# Side-chain edits in an antibody Fv designed against Cupin

A loop histidine, set beside a proline and just ahead of an arginine-bearing strand, was the most distinctive residue of the site on the target, Cupin. The binder was an antibody Fv. Computation, not measurement, supplied every structure and every verdict on whether an edit helped, harmed or left binding unchanged.

Target sequence: MHGTIDVSQAAAEELEKARTSPHGRSARALLHDGHLRHTLLAILDGEVLGDHLKPPAATLHVLSGTFVVRSDGPDLRLDAGQLAVLPGPRHDVTADGDSTGILTTLAD

Starting design: VH: QITLKESGPTLVKPTQTLTLTCTFSGFSLSIFGVGISWIRQPPGKALEWLALINGYGNKENNPSLKSRLTVTKDTSKNQVVLTMTNMDPVDTATYYCARFDQFTAFDYWGQGTLVTVSS VL: DIQMTQSPSSLSTSVGDRVTITCRASQGIHKLLAWYQQKPGKAPKLLIYEASTLQSGVASRFSGSGSGTDFTFTISSLQPEDVATYFCQQKLRFPFTFGQGTKLEIK

Co-folded model of the target and the binder:
Amino acid sequence: MHGTIDVSQAAAEELEKARTSPHGRSARALLHDGHLRHTLLAILDGEVLGDHLKPPAATLHVLSGTFVVRSDGPDLRLDAGQLAVLPGPRHDVTADGDSTGILTTLAD
Amino acid sequence: QITLKESGPTLVKPTQTLTLTCTFSGFSLSIFGVGISWIRQPPGKALEWLALINGYGNKENNPSLKSRLTVTKDTSKNQVVLTMTNMDPVDTATYYCARFDQFTAFDYWGQGTLVTVSS
Amino acid sequence: DIQMTQSPSSLSTSVGDRVTITCRASQGIHKLLAWYQQKPGKAPKLLIYEASTLQSGVASRFSGSGSGTDFTFTISSLQPEDVATYFCQQKLRFPFTFGQGTKLEIK
Repeated sequence: MHGTIDVSQAAAEELEKARTSPHGRSARALLHDGHLRHTLLAILDGEVLGDHLKPPAATLHVLSGTFVVRSDGPDLRLDAGQLAVLPGPRHDVTADGDSTGILTTLAD
Repeated sequence: QITLKESGPTLVKPTQTLTLTCTFSGFSLSIFGVGISWIRQPPGKALEWLALINGYGNKENNPSLKSRLTVTKDTSKNQVVLTMTNMDPVDTATYYCARFDQFTAFDYWGQGTLVTVSS
Repeated sequence: DIQMTQSPSSLSTSVGDRVTITCRASQGIHKLLAWYQQKPGKAPKLLIYEASTLQSGVASRFSGSGSGTDFTFTISSLQPEDVATYFCQQKLRFPFTFGQGTKLEIK
């Protein structure tokens, strides 16, 4: 149950998977503990994840590049090193530059 | 190996509440980016997306129907349930459940169930 | 809501012919568009996603192209089993919306 994740290595691997994907994006579960989930996202420059549901609690921590998160309100621009609560109830995500980040969520 | 199947009544009277169950197998809703939608098609007409529920329990209803729709899941039974209140003859349609995958689209569909609303 | 408009609404052509169907979105959707085939009495079947990527198990005579607002679906050489209604769907923004469909028949 207790594993250590090398986040830098995981981000590099996931970014490479995104490069070989016809969609220019990739994601994988890093770990989960009960309801807590960490998901690694990799999205190539200009690629988009269309609208999806915001989990009841969700944050995005940007490891590299920039994510632009669009919702019904103002756009949320997150650069590397930044962490924010994701806007809801729904949003889409665009990468500005090849980008990686950790999505932290609570599952029901 | 992935399957979805709709079950529930095929005839409903106006004003009654419709309850449909989607039973699925061959995949888990805990897979990232996967959800179940309800989609309907009136005879001879276009498909209309009704709702989406994901493995986190989050939901989105089509705003044109949002006060009438409730979607729930029972992960232990691999089931998703649609409840639609105040049925009207215009709601007569084939109702589908379909798997949504955010990396592709609606990649697997149930066979559909025709629900007729008449007095 | 993003409106999806298909053209033509129906099409009758011969086996072996090239078929082209278009889909227009009321606003830009990048390449977040899928194409489905629906045979009479059956559920839709996903053919193409992300505008141009063929779903696993789908015949190579089917193809798609486009981005932004204008998308094209092509059958390179029509086969008898391709008689169906075809429709597009956007997945950029809720509510997800479908085109009204194109009914394809063989003369």

Binder residues carry the prefix H: for the heavy chain or L: for the light chain, and target residues carry none. Numbering runs sequentially along each chain and follows no antibody scheme. Each mutant was made from, and compared with, the best design so far. Initially this was the starting design, which the model could not place reliably on Cupin.

## 1. H:Gln102→Glu

H:Gln102→Glu left the Fv about as likely to bind, by the model, and was not kept. The edit replaced a neutral amide in CDR-H3 with a carboxylate of similar size. Neither version had a dependable placement, so no partner for the new charge could be identified.

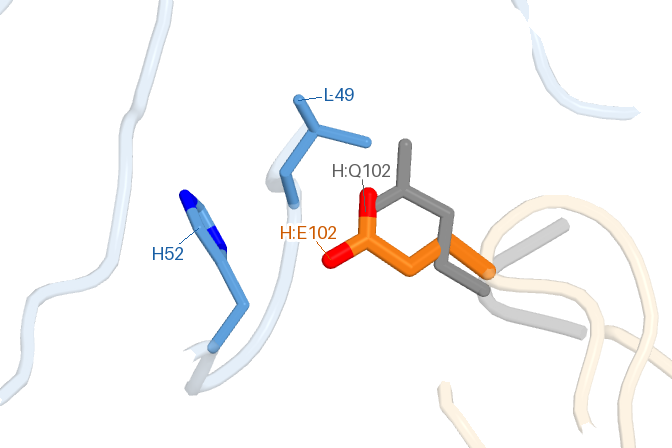
H:Gln102→Glu is shown with the old side chain in gray, the new one in orange, and target residues Leu49 and His52 in blue. These views use one predicted model apiece and draw its polar contacts as dashes; a bond that most other predictions lack is treated as absent in the text.

## 2. H:Asn58→Tyr + L:Arg93→Asn

With H:Asn58→Tyr + L:Arg93→Asn, the model judged binding less likely, and both edits were dropped. CDR-H2 gained a bulky aromatic ring while CDR-L3 lost a positive charge. The complex remained uncertain, and this mutant alone could not separate the two effects.

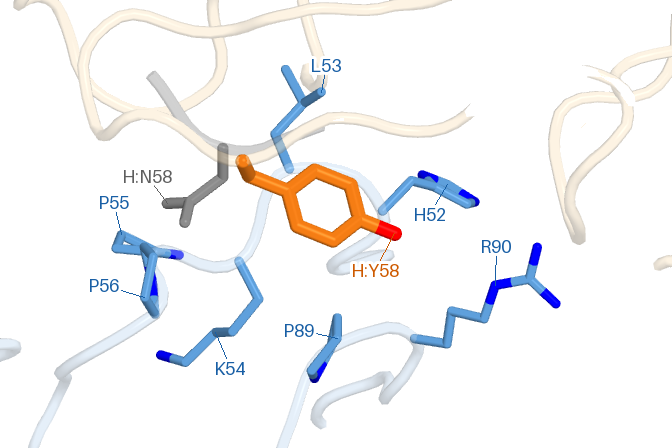
H:Asn58→Tyr is shown with the target stretch from His52 to Pro56, along with Pro89 and Arg90.

## 3. L:Leu92→His

The L:Leu92→His mutant was less likely to bind than the starting design, by the model, and was discarded. A polar imidazole replaced an aliphatic side chain in CDR-L3. No trustworthy contacts were available to explain the decline.

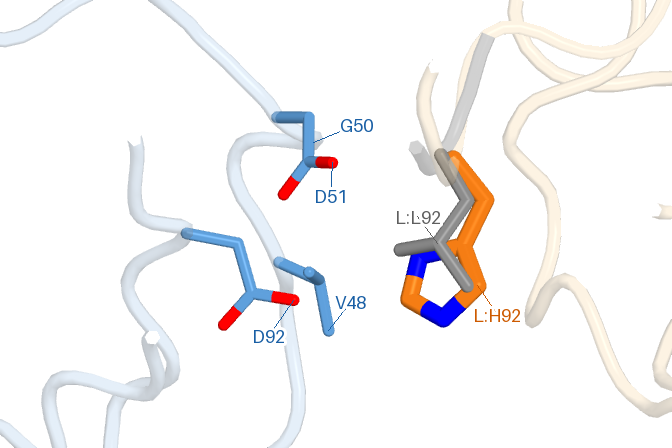
L:Leu92→His appears with target Val48, Gly50, Asp51 and Asp92.

## 4. L:Arg93→Asn

On its own, L:Arg93→Asn lowered the predicted likelihood of binding, so the arginine stayed. This CDR-L3 edit could therefore have accounted for the decline in mutant 2, leaving the effect of H:Tyr58 unresolved. Arginine's charge or reach may have mattered, although no reliable complex showed how.

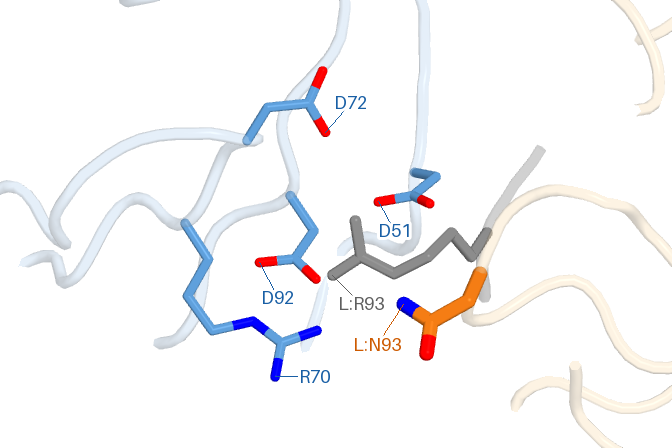
L:Arg93→Asn is drawn with target Asp51, Arg70, Asp72 and Asp92.

## 5. H:Phe103→Met

H:Phe103→Met made little difference to the modelled likelihood of binding, and phenylalanine was retained. The edit exchanged a rigid ring in CDR-H3 for a flexible side chain that was still hydrophobic. With the Fv's position unsettled, the tie said little about the importance of this residue.

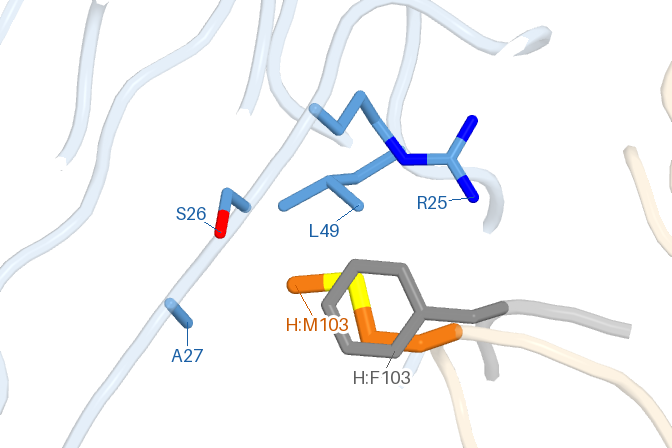
H:Phe103→Met is shown with target Arg25, Ser26, Ala27 and Leu49.

## 6. H:Asn58→Ile + L:Lys31→His

By the model, H:Asn58→Ile + L:Lys31→His was about as likely to bind as the starting design, and neither edit was carried forward. A branched hydrophobic residue entered CDR-H2, and a mostly neutral ring replaced a positive charge in CDR-L1. No clear binding arrangement emerged.

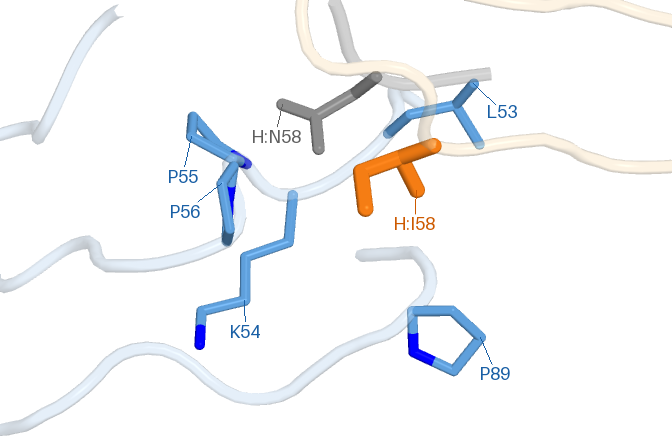
H:Asn58→Ile appears with target Leu53, Lys54, Pro55, Pro56 and Pro89.

## 7. H:Lys59→Ile

After H:Lys59→Ile, the predicted chance of binding was essentially unchanged. Trading a flexible, charged side chain in CDR-H2 for a hydrophobic one did not settle the Fv on the target. The starting design remained the best design so far.

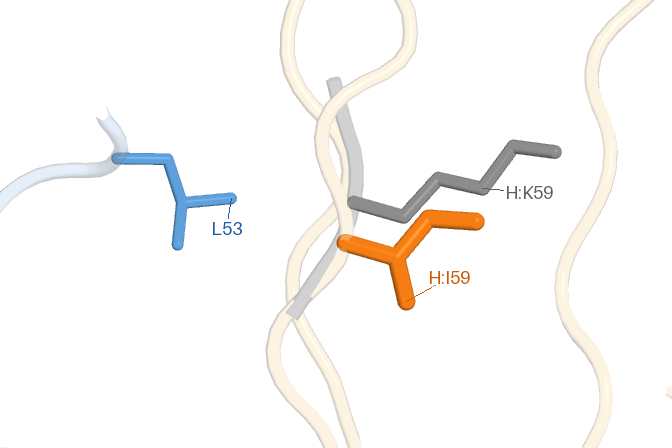
H:Lys59→Ile is drawn with target Leu53.

## 8. H:Tyr56→Lys

H:Tyr56→Lys made binding less likely in the model and was rejected. The edit removed an aromatic ring and its hydroxyl from CDR-H2 and introduced a positive charge. Either change could have been costly, but the structures were too uncertain to say which.

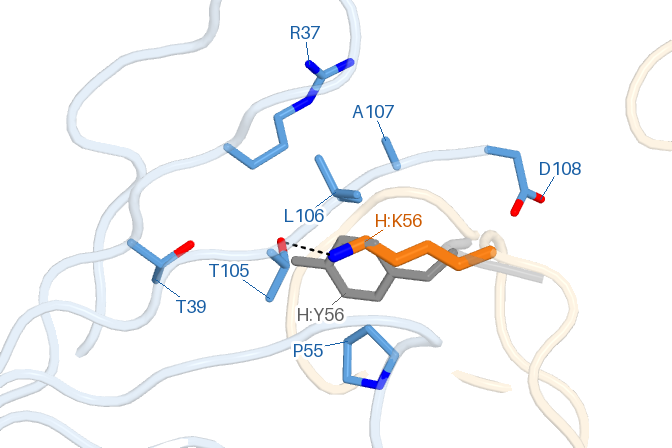
H:Tyr56→Lys is shown with target residues including Pro55, Thr105, Leu106 and Ala107.

## 9. H:Asn58→Ser

H:Asn58→Ser made the Fv far more likely to bind, by the model, and this mutant became the best design so far. Where the asparagine version had lacked a dependable placement, the Fv now sat in a defined position. H:Ser58, in CDR-H2, rested against target Leu53 and hydrogen-bonded to the backbone of Lys54.

A small hydroxyl-bearing side chain plausibly let the two loops approach closely while satisfying a backbone polar group. The larger tyrosine and isoleucine had brought no such gain, which fitted this reading, though each had been accompanied by another edit.

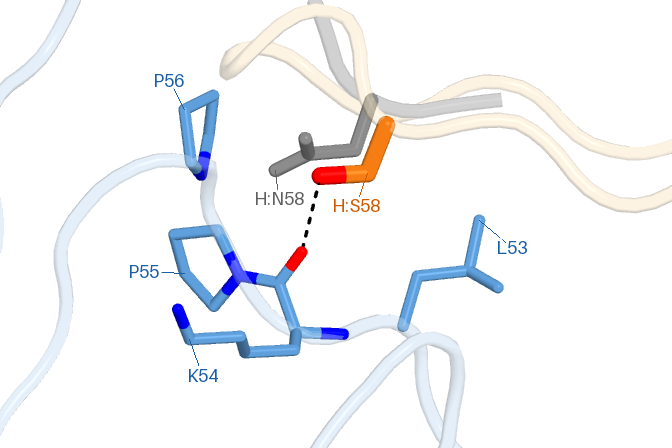
H:Asn58→Ser appears with target Leu53, Lys54, Pro55 and Pro56.

## 10. L:Glu50→Arg

The model rated L:Glu50→Arg more likely to bind, and the edit was carried forward with H:Ser58. In CDR-L2, the glutamate had lain against target His23 and formed a salt bridge with Arg25. Arginine kept the His23 contact and paired instead with Glu47, although this put its positive charge near Arg25.

CDR-H3 also gained contacts. H:Gln102 hydrogen-bonded to His52, while H:Phe103 met His23 and used its backbone to hydrogen-bond to Arg25. Together with the new salt bridge, these may have outweighed the repulsion between the arginines.

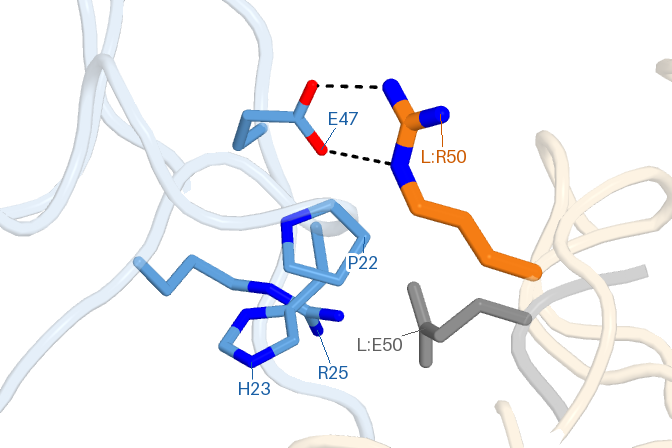
L:Glu50→Arg is drawn with target Pro22, His23, Arg25 and Glu47.

## 11. H:Lys59→Arg + L:Arg50→Gly

Binding was predicted to be less likely with H:Lys59→Arg + L:Arg50→Gly, so mutant 10 remained the best design so far. Lysine and arginine at H:59 both merely grazed Leu53. Glycine at L:50 gave up the His23 packing and the Glu47 salt bridge and made no lasting contact. That loss seemed the likelier cause, despite the relief of repulsion near Arg25, but the edits were not tested separately.

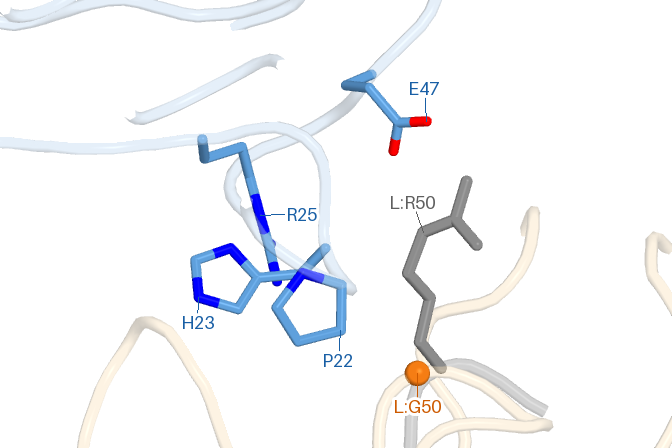
L:Arg50→Gly is shown with target Pro22, His23, Arg25 and Glu47.

## 12. H:Asn54→Asp

H:Asn54→Asp reduced the modelled likelihood of binding and was set aside. This CDR-H2 residue only brushed Leu53 before and after, so the contacts did not explain the result. One possibility was the cost of partly shielding an unpaired charge from water.

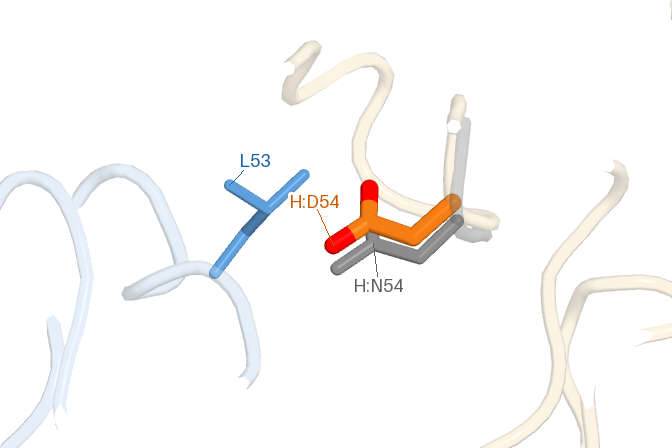
H:Asn54→Asp appears with target Leu53.

## 13. H:Lys59→Val + L:Arg50→Tyr

The H:Lys59→Val + L:Arg50→Tyr mutant was far more likely to bind, by the model, and both edits entered the best design so far. L:Tyr50 packed against His23 and Arg25, and hydrogen-bonded to Glu47 and the backbone of Val48. Its neutral ring presumably suited this patch of mixed charge because it could engage Glu47 without repelling Arg25, as the arginine probably had.

L:Lys31 took over the salt bridge to Glu47 and L:Leu32 gained contact with Gly50, while H:Gln102 lost its packing against Leu49. H:Val59, like the lysine, scarcely reached Leu53. The contacts thus pointed toward the tyrosine, but no mutant isolated its share of the gain.

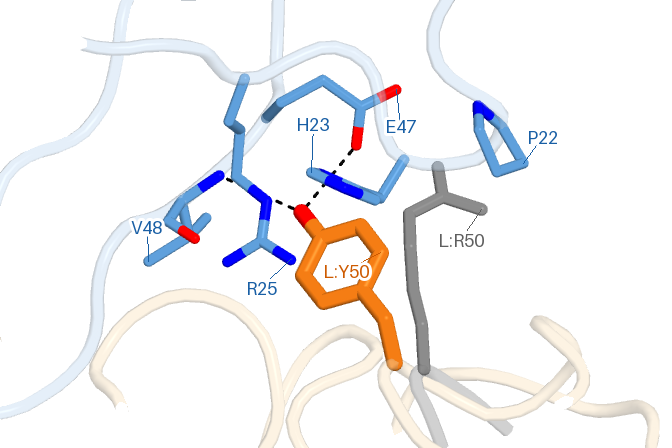
L:Arg50→Tyr is drawn with target Pro22, His23, Arg25, Glu47 and Val48.

## 14. L:Leu32→Trp + L:Phe94→Asn

L:Leu32→Trp + L:Phe94→Asn left the Fv far less likely to bind in the model, and the pair was discarded. L:Leu32 in CDR-L1 had fitted against Val48 and Gly50. L:Phe94 in CDR-L3 had covered Asp51, His52, Leu53 and Arg90, with its backbone hydrogen-bonded to Asp51. The mutant could no longer be placed reliably. Crowding by tryptophan, loss of the phenylalanine's broad surface, or both could have been responsible.

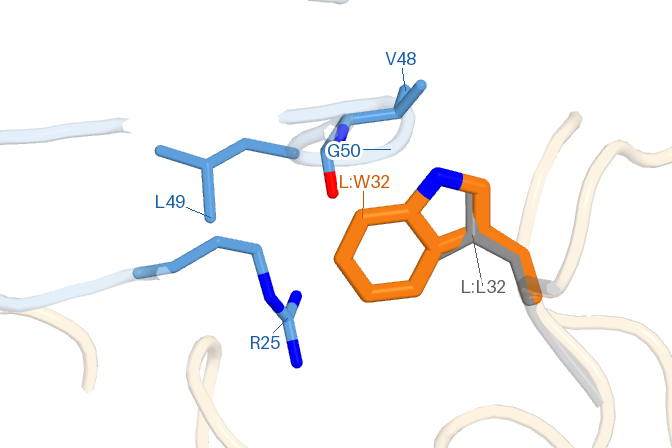
L:Leu32→Trp is overlaid on the earlier design's pose, with target Arg25, Val48, Leu49 and Gly50.

## 15. H:Phe32→Trp + L:Tyr50→Glu

For H:Phe32→Trp + L:Tyr50→Glu, the model found binding far less likely, and neither edit was kept. In CDR-H1, phenylalanine had contacted Ala27, Thr39 and Leu103. Tryptophan lost Thr39 but added Leu41, Leu49 and His52.

Glutamate at L:50 kept the His23 contact and restored the salt bridge with Arg25, but it lost tyrosine's hydrogen bonds and sat near the negative Glu47. Like charges also met elsewhere, with L:Lys91 near Arg25 and L:Arg93 near Arg70, and L:Leu32 lost contact with Gly50. Mutant 10 made the glutamate a plausible cause, while the tryptophan's own effect remained unknown.

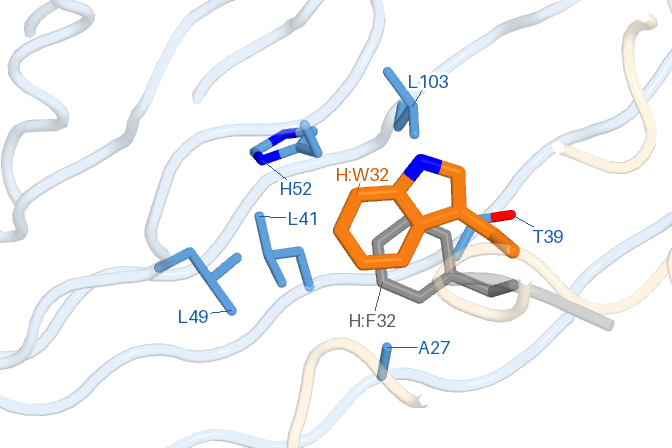
H:Phe32→Trp is shown with target Ala27, Thr39, Leu41, Leu49, His52 and Leu103.

## The final design and what the predictions favored

Mutant 13 was the best overall. It carried H:Asn58→Ser + H:Lys59→Val + L:Glu50→Tyr and, by the model, was far more likely to bind than the starting design, with a confidently predicted interface.

Final design: VH: QITLKESGPTLVKPTQTLTLTCTFSGFSLSIFGVGISWIRQPPGKALEWLALINGYGSVENNPSLKSRLTVTKDTSKNQVVLTMTNMDPVDTATYYCARFDQFTAFDYWGQGTLVTVSS VL: DIQMTQSPSSLSTSVGDRVTITCRASQGIHKLLAWYQQKPGKAPKLLIYYASTLQSGVASRFSGSGSGTDFTFTISSLQPEDVATYFCQQKLRFPFTFGQGTKLEIK

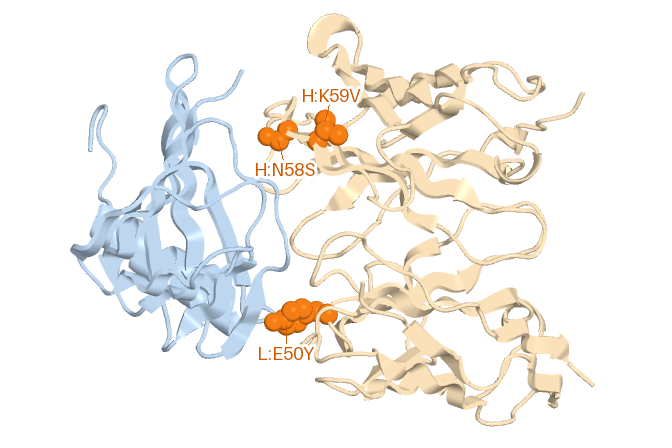
The whole final complex is shown with Cupin in pale blue, the Fv in pale orange, and the side chains that differ from the start as orange spheres.

On the heavy chain, the predictions favored a small hydrogen-bonding residue at H:58, facing the Lys54 backbone. Aromatic residues supplied much of the packing: H:Tyr56 against Pro55, Pro56 and Thr105 through Ala107, H:Phe32 against Ala27, Thr39 and Leu103, and H:Phe103 against His23, Arg25 through Ala27, and Leu49.

On the light chain, they favored a neutral, hydrogen-bonding aromatic at L:50, among His23, Arg25 and Glu47, along with leucine at L:32 and phenylalanine at L:94. Complementary charges paired L:Lys31 with Glu47, L:Arg93 with Asp92, H:Glu60 with Arg90, and framework H:Lys73 with Asp108, although the last two pairs were never probed by an edit.

The predictions from single edits argued against aspartate at H:54, lysine at H:56, glutamate at L:50, histidine at L:92 and asparagine at L:93. Less directly, paired edits argued against removing the L:50 side chain, and against enlarging L:32 while taking the ring from L:94.